Editing a minibinder against a GTP cyclohydrolase 1 type 2 homolog

The target is a GTP cyclohydrolase 1 type 2 homolog from Lactobacillales: MIISEMIAKTKALYKGGSYLGVTFDEKTTRDKVLYGQEWLNRPCTGIITTCWASVDVIKEAIHQGANLIITHEAIFWNHGDHREWLIDNQTYQAKKELLDKHQIVIWRNHDYVHSGMRQTDGSYVDGILHGFVKEMGWENAISDLTKYPIVFRFSEPKTLNQLTREMVEKLGIEGLRYVGKPDEPIKTLAIGLHALGNDNNLITLLNQEGIDALLLMEMVEFTVLEFVHDCLSVGRQKAIISPGHFSLEDPGMKHMVAYLKENLDFEGSIQHVPSGRMVSYQVVEDGK

The starting design is a 94-residue helical minibinder: GIDWKFVFGIQEAAIDLAQTGMEIAAHGEGEEDFDAALQRFASLVEKNDPKLAERLVSEARRILRKDRSDAAQVGQALLQQGSDLIDQVLRDAQ

Modelled complex:
Amino acid sequence: MIISEMIAKTKALYKGGSYLGVTFDEKTTRDKVLYGQEWLNRPCTGIITTCWASVDVIKEAIHQGANLIITHEAIFWNHGDHREWLIDNQTYQAKKELLDKHQIVIWRNHDYVHSGMRQTDGSYVDGILHGFVKEMGWENAISDLTKYPIVFRFSEPKTLNQLTREMVEKLGIEGLRYVGKPDEPIKTLAIGLHALGNDNNLITLLNQEGIDALLLMEMVEFTVLEFVHDCLSVGRQKAIISPGHFSLEDPGMKHMVAYLKENLDFEGSIQHVPSGRMVSYQVVEDGK
Amino acid sequence: GIDWKFVFGIQEAAIDLAQTGMEIAAHGEGEEDFDAALQRFASLVEKNDPKLAERLVSEARRILRKDRSDAAQVGQALLQQGSDLIDQVLRDAQ
Repeated sequence: MIISEMIAKTKALYKGGSYLGVTFDEKTTRDKVLYGQEWLNRPCTGIITTCWASVDVIKEAIHQGANLIITHEAIFWNHGDHREWLIDNQTYQAKKELLDKHQIVIWRNHDYVHSGMRQTDGSYVDGILHGFVKEMGWENAISDLTKYPIVFRFSEPKTLNQLTREMVEKLGIEGLRYVGKPDEPIKTLAIGLHALGNDNNLITLLNQEGIDALLLMEMVEFTVLEFVHDCLSVGRQKAIISPGHFSLEDPGMKHMVAYLKENLDFEGSIQHVPSGRMVSYQVVEDGK
Repeated sequence: GIDWKFVFGIQEAAIDLAQTGMEIAAHGEGEEDFDAALQRFASLVEKNDPKLAERLVSEARRILRKDRSDAAQVGQALLQQGSDLIDQVLRDAQ
């Protein structure tokens, strides 16, 4: 099966059309071939799924003999993946050289995977959310996916310390950032998505009774973090947790492997290569 | 109550639109990306206010056809419109 056919069949496995009420089609989707358009007629020799196609991911694709990378995010450090301003950038040229030498195609799967992964009962779920839920083992805690906000309601509350440790362990990351008291009980964790410096919606969501904490892709000190600090100072128990944007989305690309293996008639290798570990943590031991 | 699906969708689409406007201003390219982002943003605004969606699309396209150097300012104005729509939804639920 040639790479262009593989991409078309993969798109057809998803609902398409919209996510979060935002409509898209083939003309308006961000899910384009980001690199290697000229190699689309070559036989597919293997598929790598990843959150972000870094140089290290590309090197692993080369090692495995895979010539198709399915990436969730853009690959050249800007939103539109524009590269004309990078022509003299040494890192761009090195990344380009690896891709050209090994004739690697990179296709973005962002809008399609969010639009709906088909379940055995015929329903559709956000494929990135599905992978996260499965990686955490939180299938029995997730709310009705037809209603927003999407929340996790644990049968027994977890302390913030227990919850954050569980996330670090299950996501396989070095650490995460949070605001809250370690002993406070978390029964309801709401998905807030982005904190980007204009966050009245997040303050409103977290302020609601019965929402104990937000799970966020980013942290912004100026807005919702300040709100949580003041909540704690006036005796309200609220929390914010962020494992990082890529750490939250990488499980969706990991669990895409099984979905593709079950639904693509492809005999070659399909493998996930992780790319979610973007930061390191400096921790100084004190008198515990 | 609050239509959180709309709130999250508008935020996502407005941020995307602002980013594509900034990239036109920074790199001189990406008009197709901006128009695609504009259509995605409008598809959600249309569900709430079809006349507003039509005006936002036509005005944004008119300005950028005349002078592409305005793309960052147009994107920021549309981001603010998204924030205003979110704030209206939050107010109406009270």

The site consists mostly of target loops, with some help from helices. At one end, binder Trp4 and Phe8 lie against a largely hydrophobic patch that includes target Leu20, Tyr148, Pro149, Leu193 and Leu205. Further along the binder's first helix, the chemistry turns polar: Asp16 pairs with target Arg30, Gln19 and Glu23 meet target His79, and His27 reaches target Trp85. The binder's second helix runs beside target Gly21, Val22 and Thr28, while its fourth meets target Asn198, Asn200 and Asn201.

All structures and binding outcomes here are computed predictions, not measurements. Each variant adds edits to the current lead, the best binder so far, and they are kept only if the prediction improves.

1. Once p.Ala13Leu, p.Asp16Glu and p.Lys47Ala are made, the binder is predicted to grip the target more loosely than the starting design does. Binder Leu13 rests on target Val22, which alanine only grazed, and Glu16 keeps the salt bridge to target Arg30. However, binder Ala47 cannot make lysine's hydrogen bond to the backbone of target Gly21, and binder Glu23 loses contacts with target His79 and Gly80. Those losses may outweigh the new packing, though no single edit can be blamed.

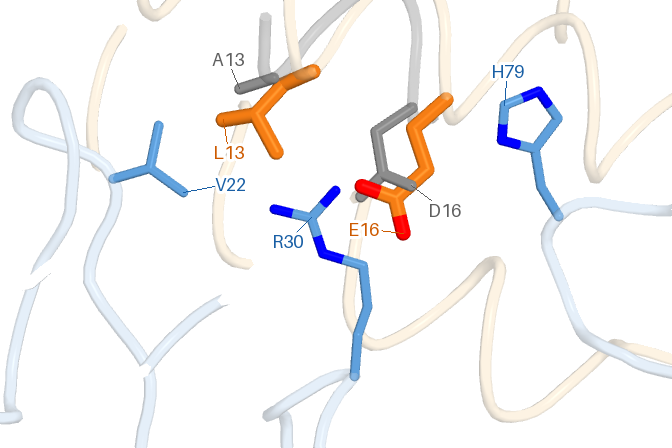
The p.Asp16Glu and p.Ala13Leu edits, with old side chains in gray, new ones in orange, and target Val22, Arg30 and His79 in blue. Here and below, any dashes link polar atoms that lie close in one sampled model; the description keeps to bonds found in a majority of the models.

2. When you put p.Thr20His and p.Gln39Glu into the binder, predicted affinity for the target rises. Binder Thr20 had no lasting contact, whereas the larger histidine ring reaches target His79. Binder Glu39 settles against target Thr28, which glutamine only brushed. Both edits add contact with loops the binder already uses, so either could account for the gain. This variant becomes the current lead.

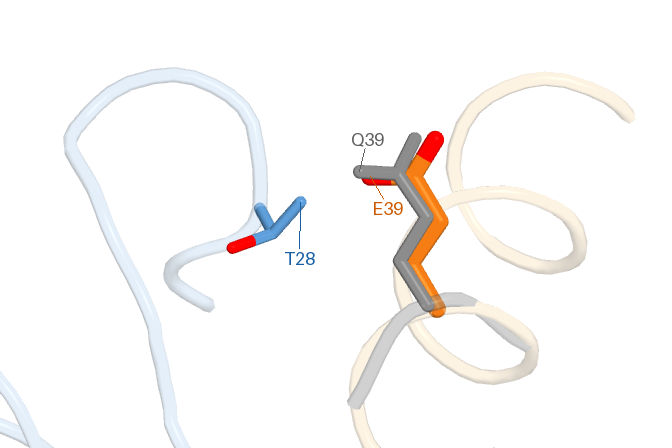
The p.Gln39Glu edit beside target Thr28.

3. In the prediction, p.Trp4Phe, p.Lys5Ala and p.Gln19Met together appear strongly unfavorable to binding. Binder Trp4 spanned target Tyr148, Pro149, Asn201, Thr204 and Leu205, but the smaller phenylalanine keeps only Tyr148. Binder Ala5 still touches target Leu20 but no longer reaches Tyr148, and binder Met19 sits against target His79 without glutamine's hydrogen bond. Thinner coverage of the hydrophobic patch is a plausible cause, and the missing bond may add to it.

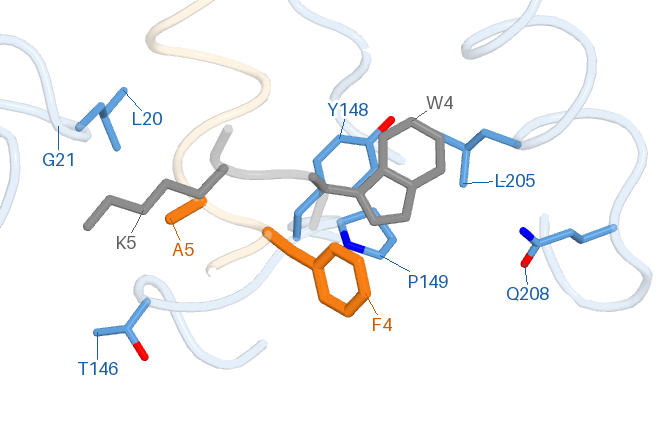
The p.Trp4Phe and p.Lys5Ala edits among target residues including Leu20, Tyr148, Pro149 and Leu205.

4. For the p.His27Leu and p.Lys51Asp variant, the modelled interface binds about as well as before. Binder His27 lay against target Asn78 and Trp85; leucine keeps Trp85 and exchanges Asn78 for His82. A tryptophan ring accepts aliphatic neighbors as well as aromatic ones, which may explain the tolerance. Binder position 51 makes no consistent target contact with either charge. Neither edit is kept.

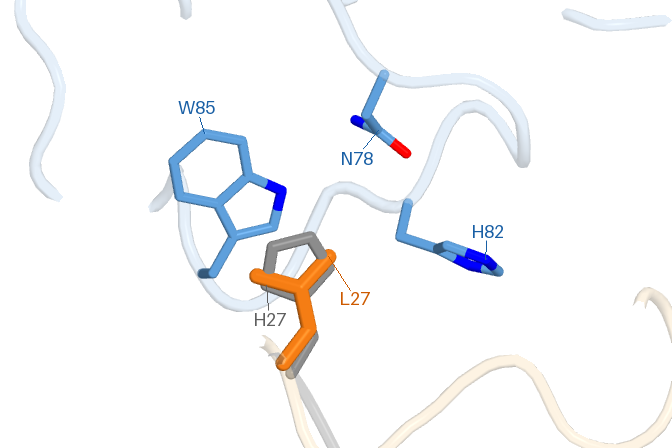
The p.His27Leu edit with target Asn78, His82 and Trp85.

5. The variant carrying p.Lys5Ile, p.Gly30Asp and p.Ser83Gln is computed to be a far worse binder than the current lead. It cannot be placed reliably on the target, so only the old contacts offer clues. Binder Lys5 lay along target Leu20 and Tyr148, and binder Ser83 hydrogen-bonded to target Asn198. Binder Gly30 sits in a loop, where glycine may allow a backbone shape that other residues resist. Any of these changes could matter.

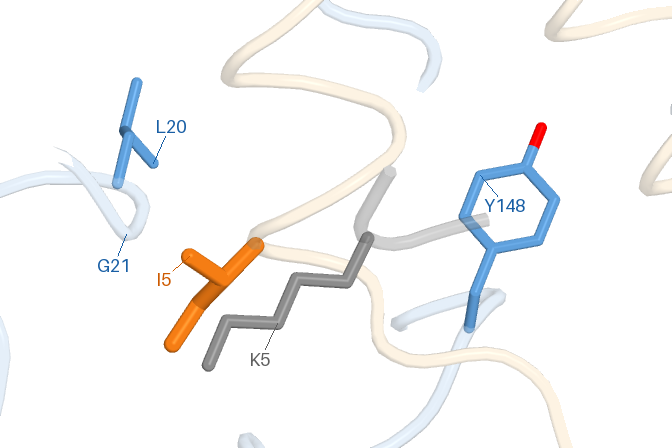
The p.Lys5Ile edit with target Leu20, Gly21 and Tyr148.

6. Against the current lead, p.Gln19Glu and p.His20Ala are predicted to leave a poorer binder. Binder Glu19 preserves both the packing and the hydrogen bond that glutamine made with target His79. Binder Ala20 falls short of that ring, and binder Glu23 stops resting on it too. This suggests that surrounding target His79 is useful, although the new negative charge could also contribute to the decline.

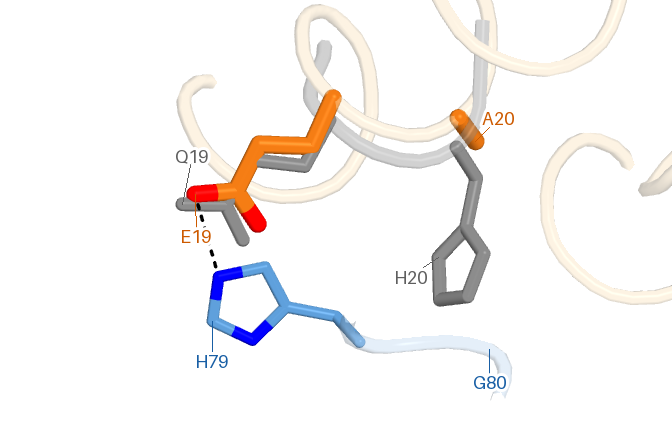
The p.Gln19Glu and p.His20Ala edits beside target His79 and Gly80.

7. With p.Trp4Ile, p.His27Ser and p.Leu90Gln in place, the binder is expected to hold the target much more loosely than the current lead does. The binder shifts, and its Ile4 lies against target Thr146, Lys147, Tyr148 and Ile150, leaving the helix that tryptophan reached. Binder Ser27 loses target Asn78 and Trp85, while binder Gln90 trades target Asn200 and Thr204 for Asn201. Removing bulk at both ends of the first helix may leave too little to hold the original arrangement.

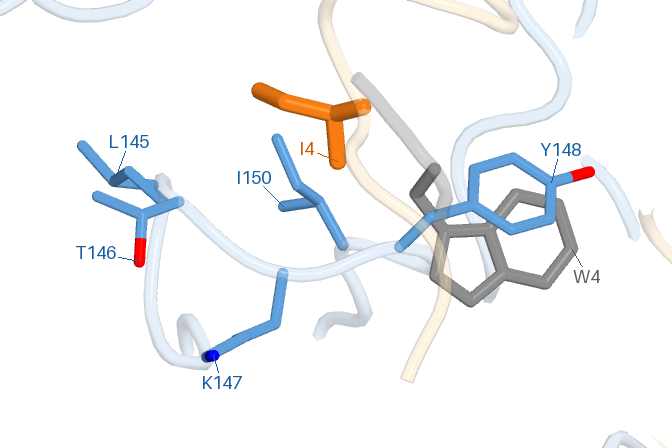
The p.Trp4Ile edit near target Thr146, Lys147, Tyr148 and Ile150, with the old binder overlaid on the new pose.

8. Put p.Gln11Lys and p.Ala36Asn into the binder, and predicted affinity roughly holds. Where glutamine made only glancing contact, binder Lys11 forms a salt bridge with target Asp199 and hydrogen bonds to target Asn201 and the backbones of His194 and Asn198. Binder Asn36 stays against target Thr28 and adds a bond to the backbone of target Lys27. The richer contacts bring no clear gain, perhaps because polar groups must give up water to make them. The current lead stays.

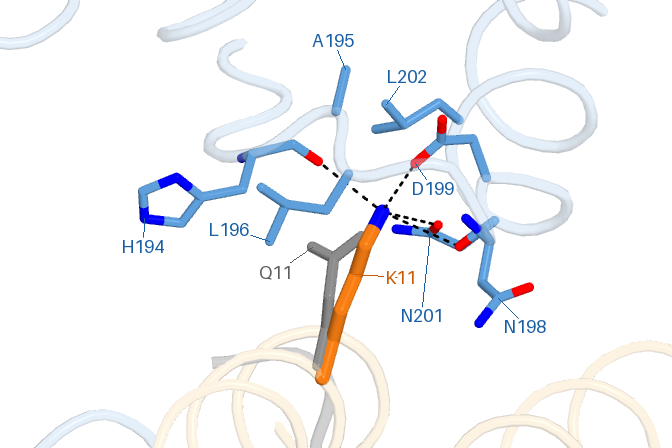
The p.Gln11Lys edit among target residues including His194, Asn198, Asp199 and Asn201.

9. Placed in the current lead, p.Lys5Leu, p.Gly30Leu and p.Arg40Trp seem highly unfavorable to predicted binding. No dependable bound arrangement emerges. Binder Arg40 had rested on target Val22 and Arg30, despite the like charge, and donated a hydrogen bond to the backbone of target Thr28. A rigid tryptophan may fit that space poorly. However, binder positions 5 and 30 also changed in variant 5, with a similar result, so they are equally suspect.

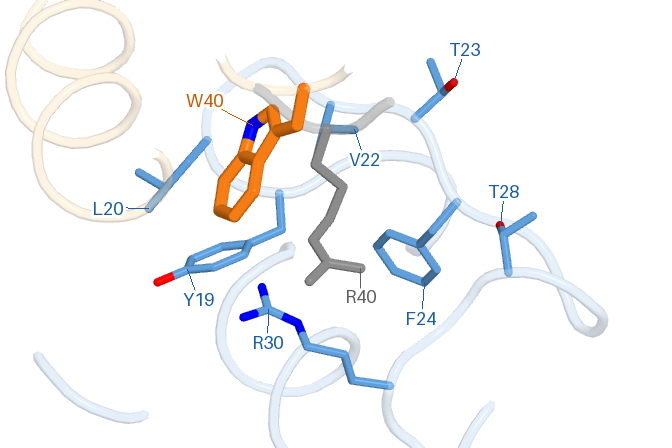
The p.Arg40Trp edit among target residues including Val22, Thr28 and Arg30.

10. For the p.Ile15Met and p.His27Leu variant, the interface is computed to bind much as the current lead's does. Binder Met15 covers target Leu196 just as isoleucine did, one hydrophobic side chain standing in for another. Binder Leu27 again meets target His82 and Trp85, as in variant 4. Both positions seem to allow some latitude, but neither edit is carried forward.

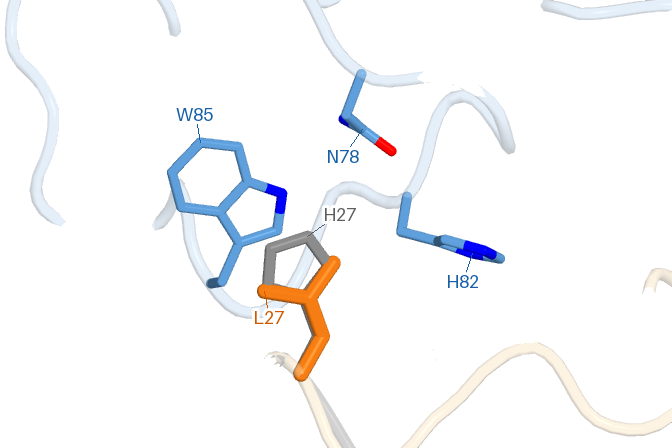
Target Asn78, His82 and Trp85 around the p.His27Leu edit.

11. The variant with p.Trp4Arg, p.His20Ser and p.Glu39Asp is modelled as a much weaker binder than the current lead. The binder moves again, with its Arg4 lying along target Leu145, Thr146, Tyr148 and Ile150 and bonding to the Leu145 backbone. A charged, flexible side chain is probably a poor substitute for tryptophan's broad ring. The shorter binder Ser20 and Asp39 also give up the contacts with target His79 and Thr28 gained in variant 2.

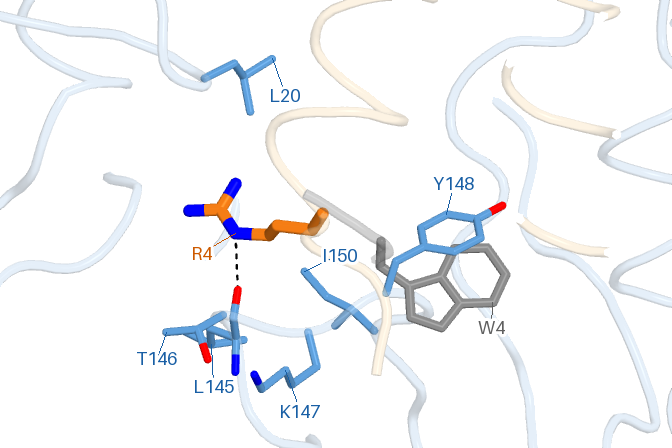
The p.Trp4Arg edit near target Leu145, Thr146, Tyr148 and Ile150, with the old binder overlaid on the new pose.

12. Relative to the current lead, p.Phe8Val and p.Leu90Lys are predicted to make a far poorer binder. Its position on the target is too uncertain to read new contacts. Binder Phe8 had pressed against target Gly192 and Leu193, and valine may be too short to fill that space. Binder Leu90 had met target Asn200 and Thr204, where lysine would introduce a charge. The two effects cannot be separated.

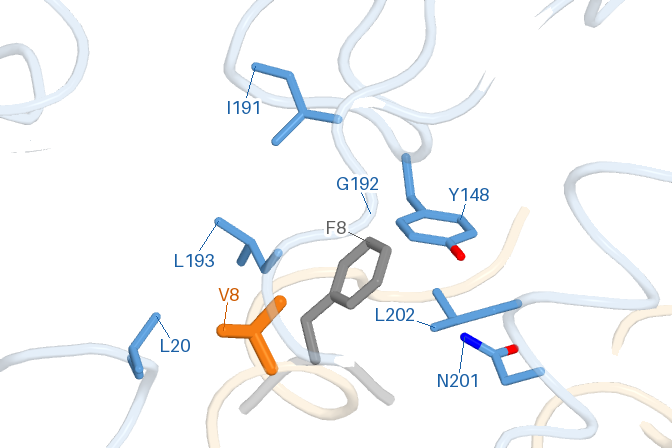
The p.Phe8Val edit among target residues including Leu20, Tyr148, Gly192 and Leu193.

13. Once p.Glu12Asp and p.Lys47Glu are made, the binder is expected to grip far more loosely than the current lead. Binder Asp12 retains glutamate's salt bridge to target Arg30 but, being shorter, loses target Tyr19. The side chain of binder Glu47 cannot donate lysine's hydrogen bond to the backbone of target Gly21. That bond also vanished in variant 1, although these modest contact changes do not fully explain so large a drop.

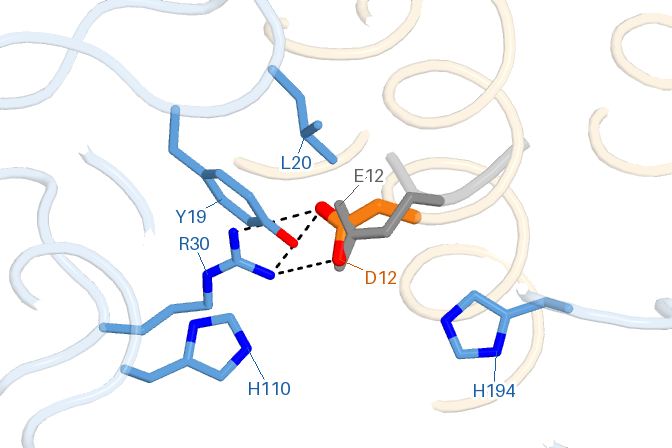
The p.Glu12Asp edit with target Tyr19, Leu20, Arg30, His110 and His194.

14. When you introduce p.Asp16Leu and p.Ala36Gly, computed affinity falls sharply. Binder Leu16 touches target Arg30 but cannot replace aspartate's salt bridge. Binder Gly36 loses target Thr28, and its helix neighbors Glu39, Arg40 and Ser43 also shed contacts with that target loop. The missing charge pair may be responsible, as may glycine's tendency to loosen a helix.

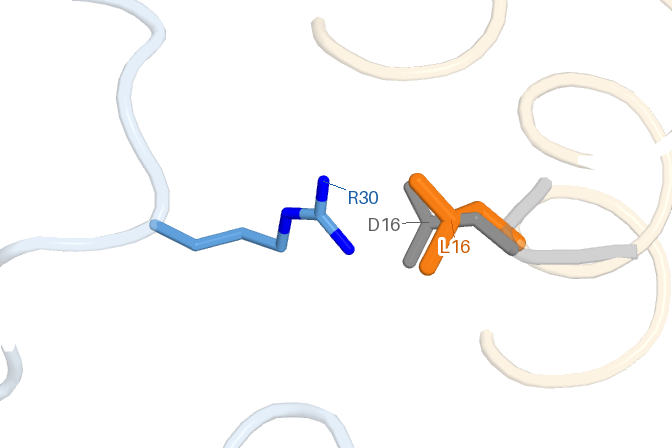
The p.Asp16Leu edit beside target Arg30.

15. Added to the current lead, p.Ala13Tyr and p.His27Gln appear favorable to modelled binding. Binder Tyr13 lies against target Val22, which alanine hardly reached, and hydrogen-bonds to the backbone of target Tyr19. A ring tipped with a hydroxyl plausibly suits a loop offering both hydrophobic surface and exposed backbone. Binder Gln27 keeps target Trp85 while releasing Asn78, and binder Ala36 and Glu39 lose target Thr28. The edits share the credit, and both enter the new current lead.

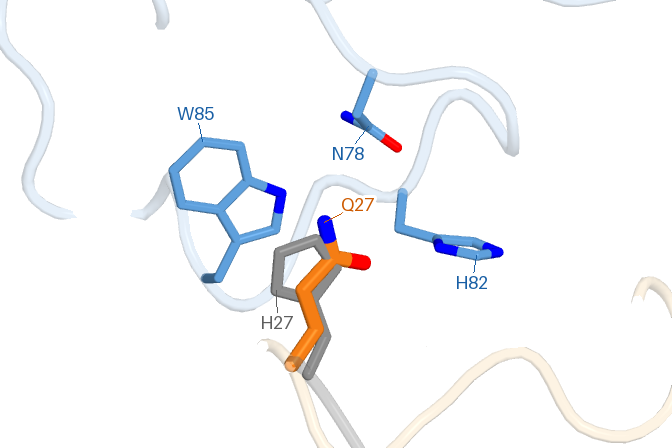
The p.His27Gln edit with target Asn78, His82 and Trp85.

16. For the p.Val45Met and p.Leu79Ile variant, the predicted interface binds worse. Neither binder position has a stable target contact before or after, so the contacts do not explain the result. The new side-chain shapes might disturb how the binder's own helices fit together. Both edits are dropped.

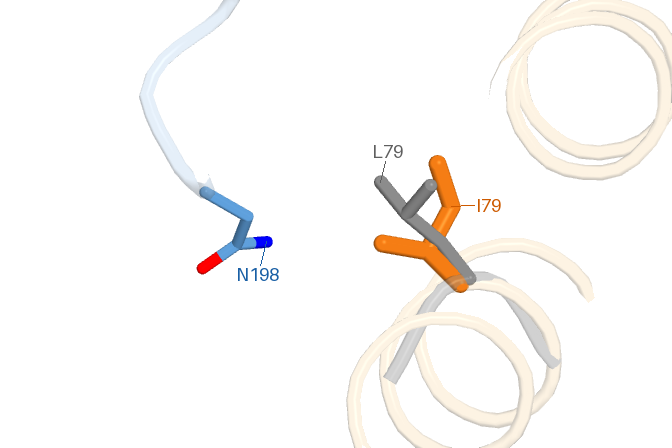
The p.Leu79Ile edit shown with target Asn198.

17. The variant combining p.Asp16Glu, p.Glu46Arg and p.Asp49Leu is predicted to be a better binder than the current lead. Binder Glu16 keeps the salt bridge to target Arg30, and its longer chain also lies against that residue. Binder Arg46 and Leu49, like the residues they replace, make no regular target contact. Elsewhere, binder Gln11 gains a hydrogen bond to the backbone of target Gly192, and binder Gln80 and Ser83 gain bonds to target Asn198. Since p.Asp16Glu also appeared in the weaker variant 1, the accompanying edits probably matter, perhaps indirectly. All three are kept.

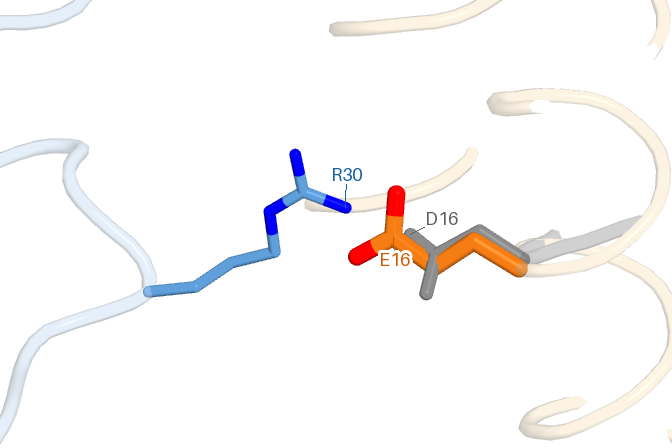
The p.Asp16Glu edit beside target Arg30.

Variant 17 is the best design overall, with a confidently modelled interface and far better predicted binding than the start. It carries p.Ala13Tyr, p.Asp16Glu, p.Thr20His, p.His27Gln, p.Gln39Glu, p.Glu46Arg and p.Asp49Leu.

Its sequence is: GIDWKFVFGIQEYAIELAQHGMEIAAQGEGEEDFDAALERFASLVRKNLPKLAERLVSEARRILRKDRSDAAQVGQALLQQGSDLIDQVLRDAQ

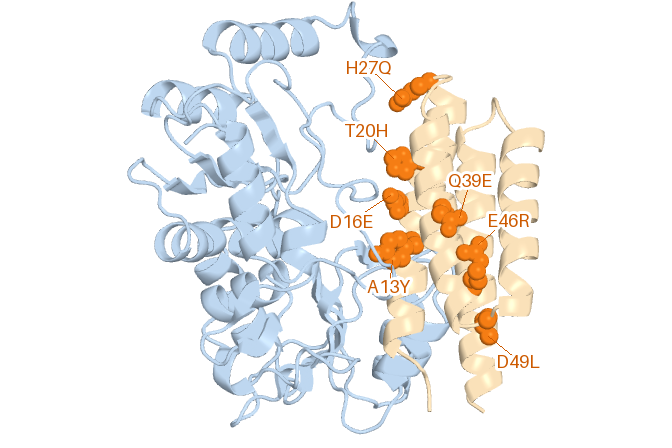
The whole final complex, with the target in pale blue, the binder in pale orange and side chains that differ from the start as orange spheres.

For this target, the predictions favor a first helix that begins with large aromatics: binder Trp4 and Phe8, supported by Lys5, over the patch around target Tyr148 and Leu193. Further along, they favor acidic side chains at binder positions 12 and 16 facing target Arg30, and a tyrosine at 13 against target Val22. Binder Gln19, His20 and Glu23 supply polar side chains long enough to surround target His79. Binder position 15 accepts isoleucine or methionine, and position 27 can meet target Trp85 with histidine, leucine or glutamine. On the flanks, binder Arg40 and Leu44 cover target Val22, while binder Gln80, Ser83 and Asp87 offer hydrogen bonds, and Leu90 packing, to the target's asparagine-rich stretch.

The warnings are less certain, because every edit came with others. The predictions disfavor variants that shrink or charge the aromatic anchors, remove the acid at binder position 16, shorten binder Glu12 or His20, or replace binder Lys5, Gly30, Lys47 or Leu90. Extra polar contacts alone do not guarantee a predicted gain. The favored designs keep the hydrophobic patch covered and target Arg30 paired while extending their reach onto the neighboring loops.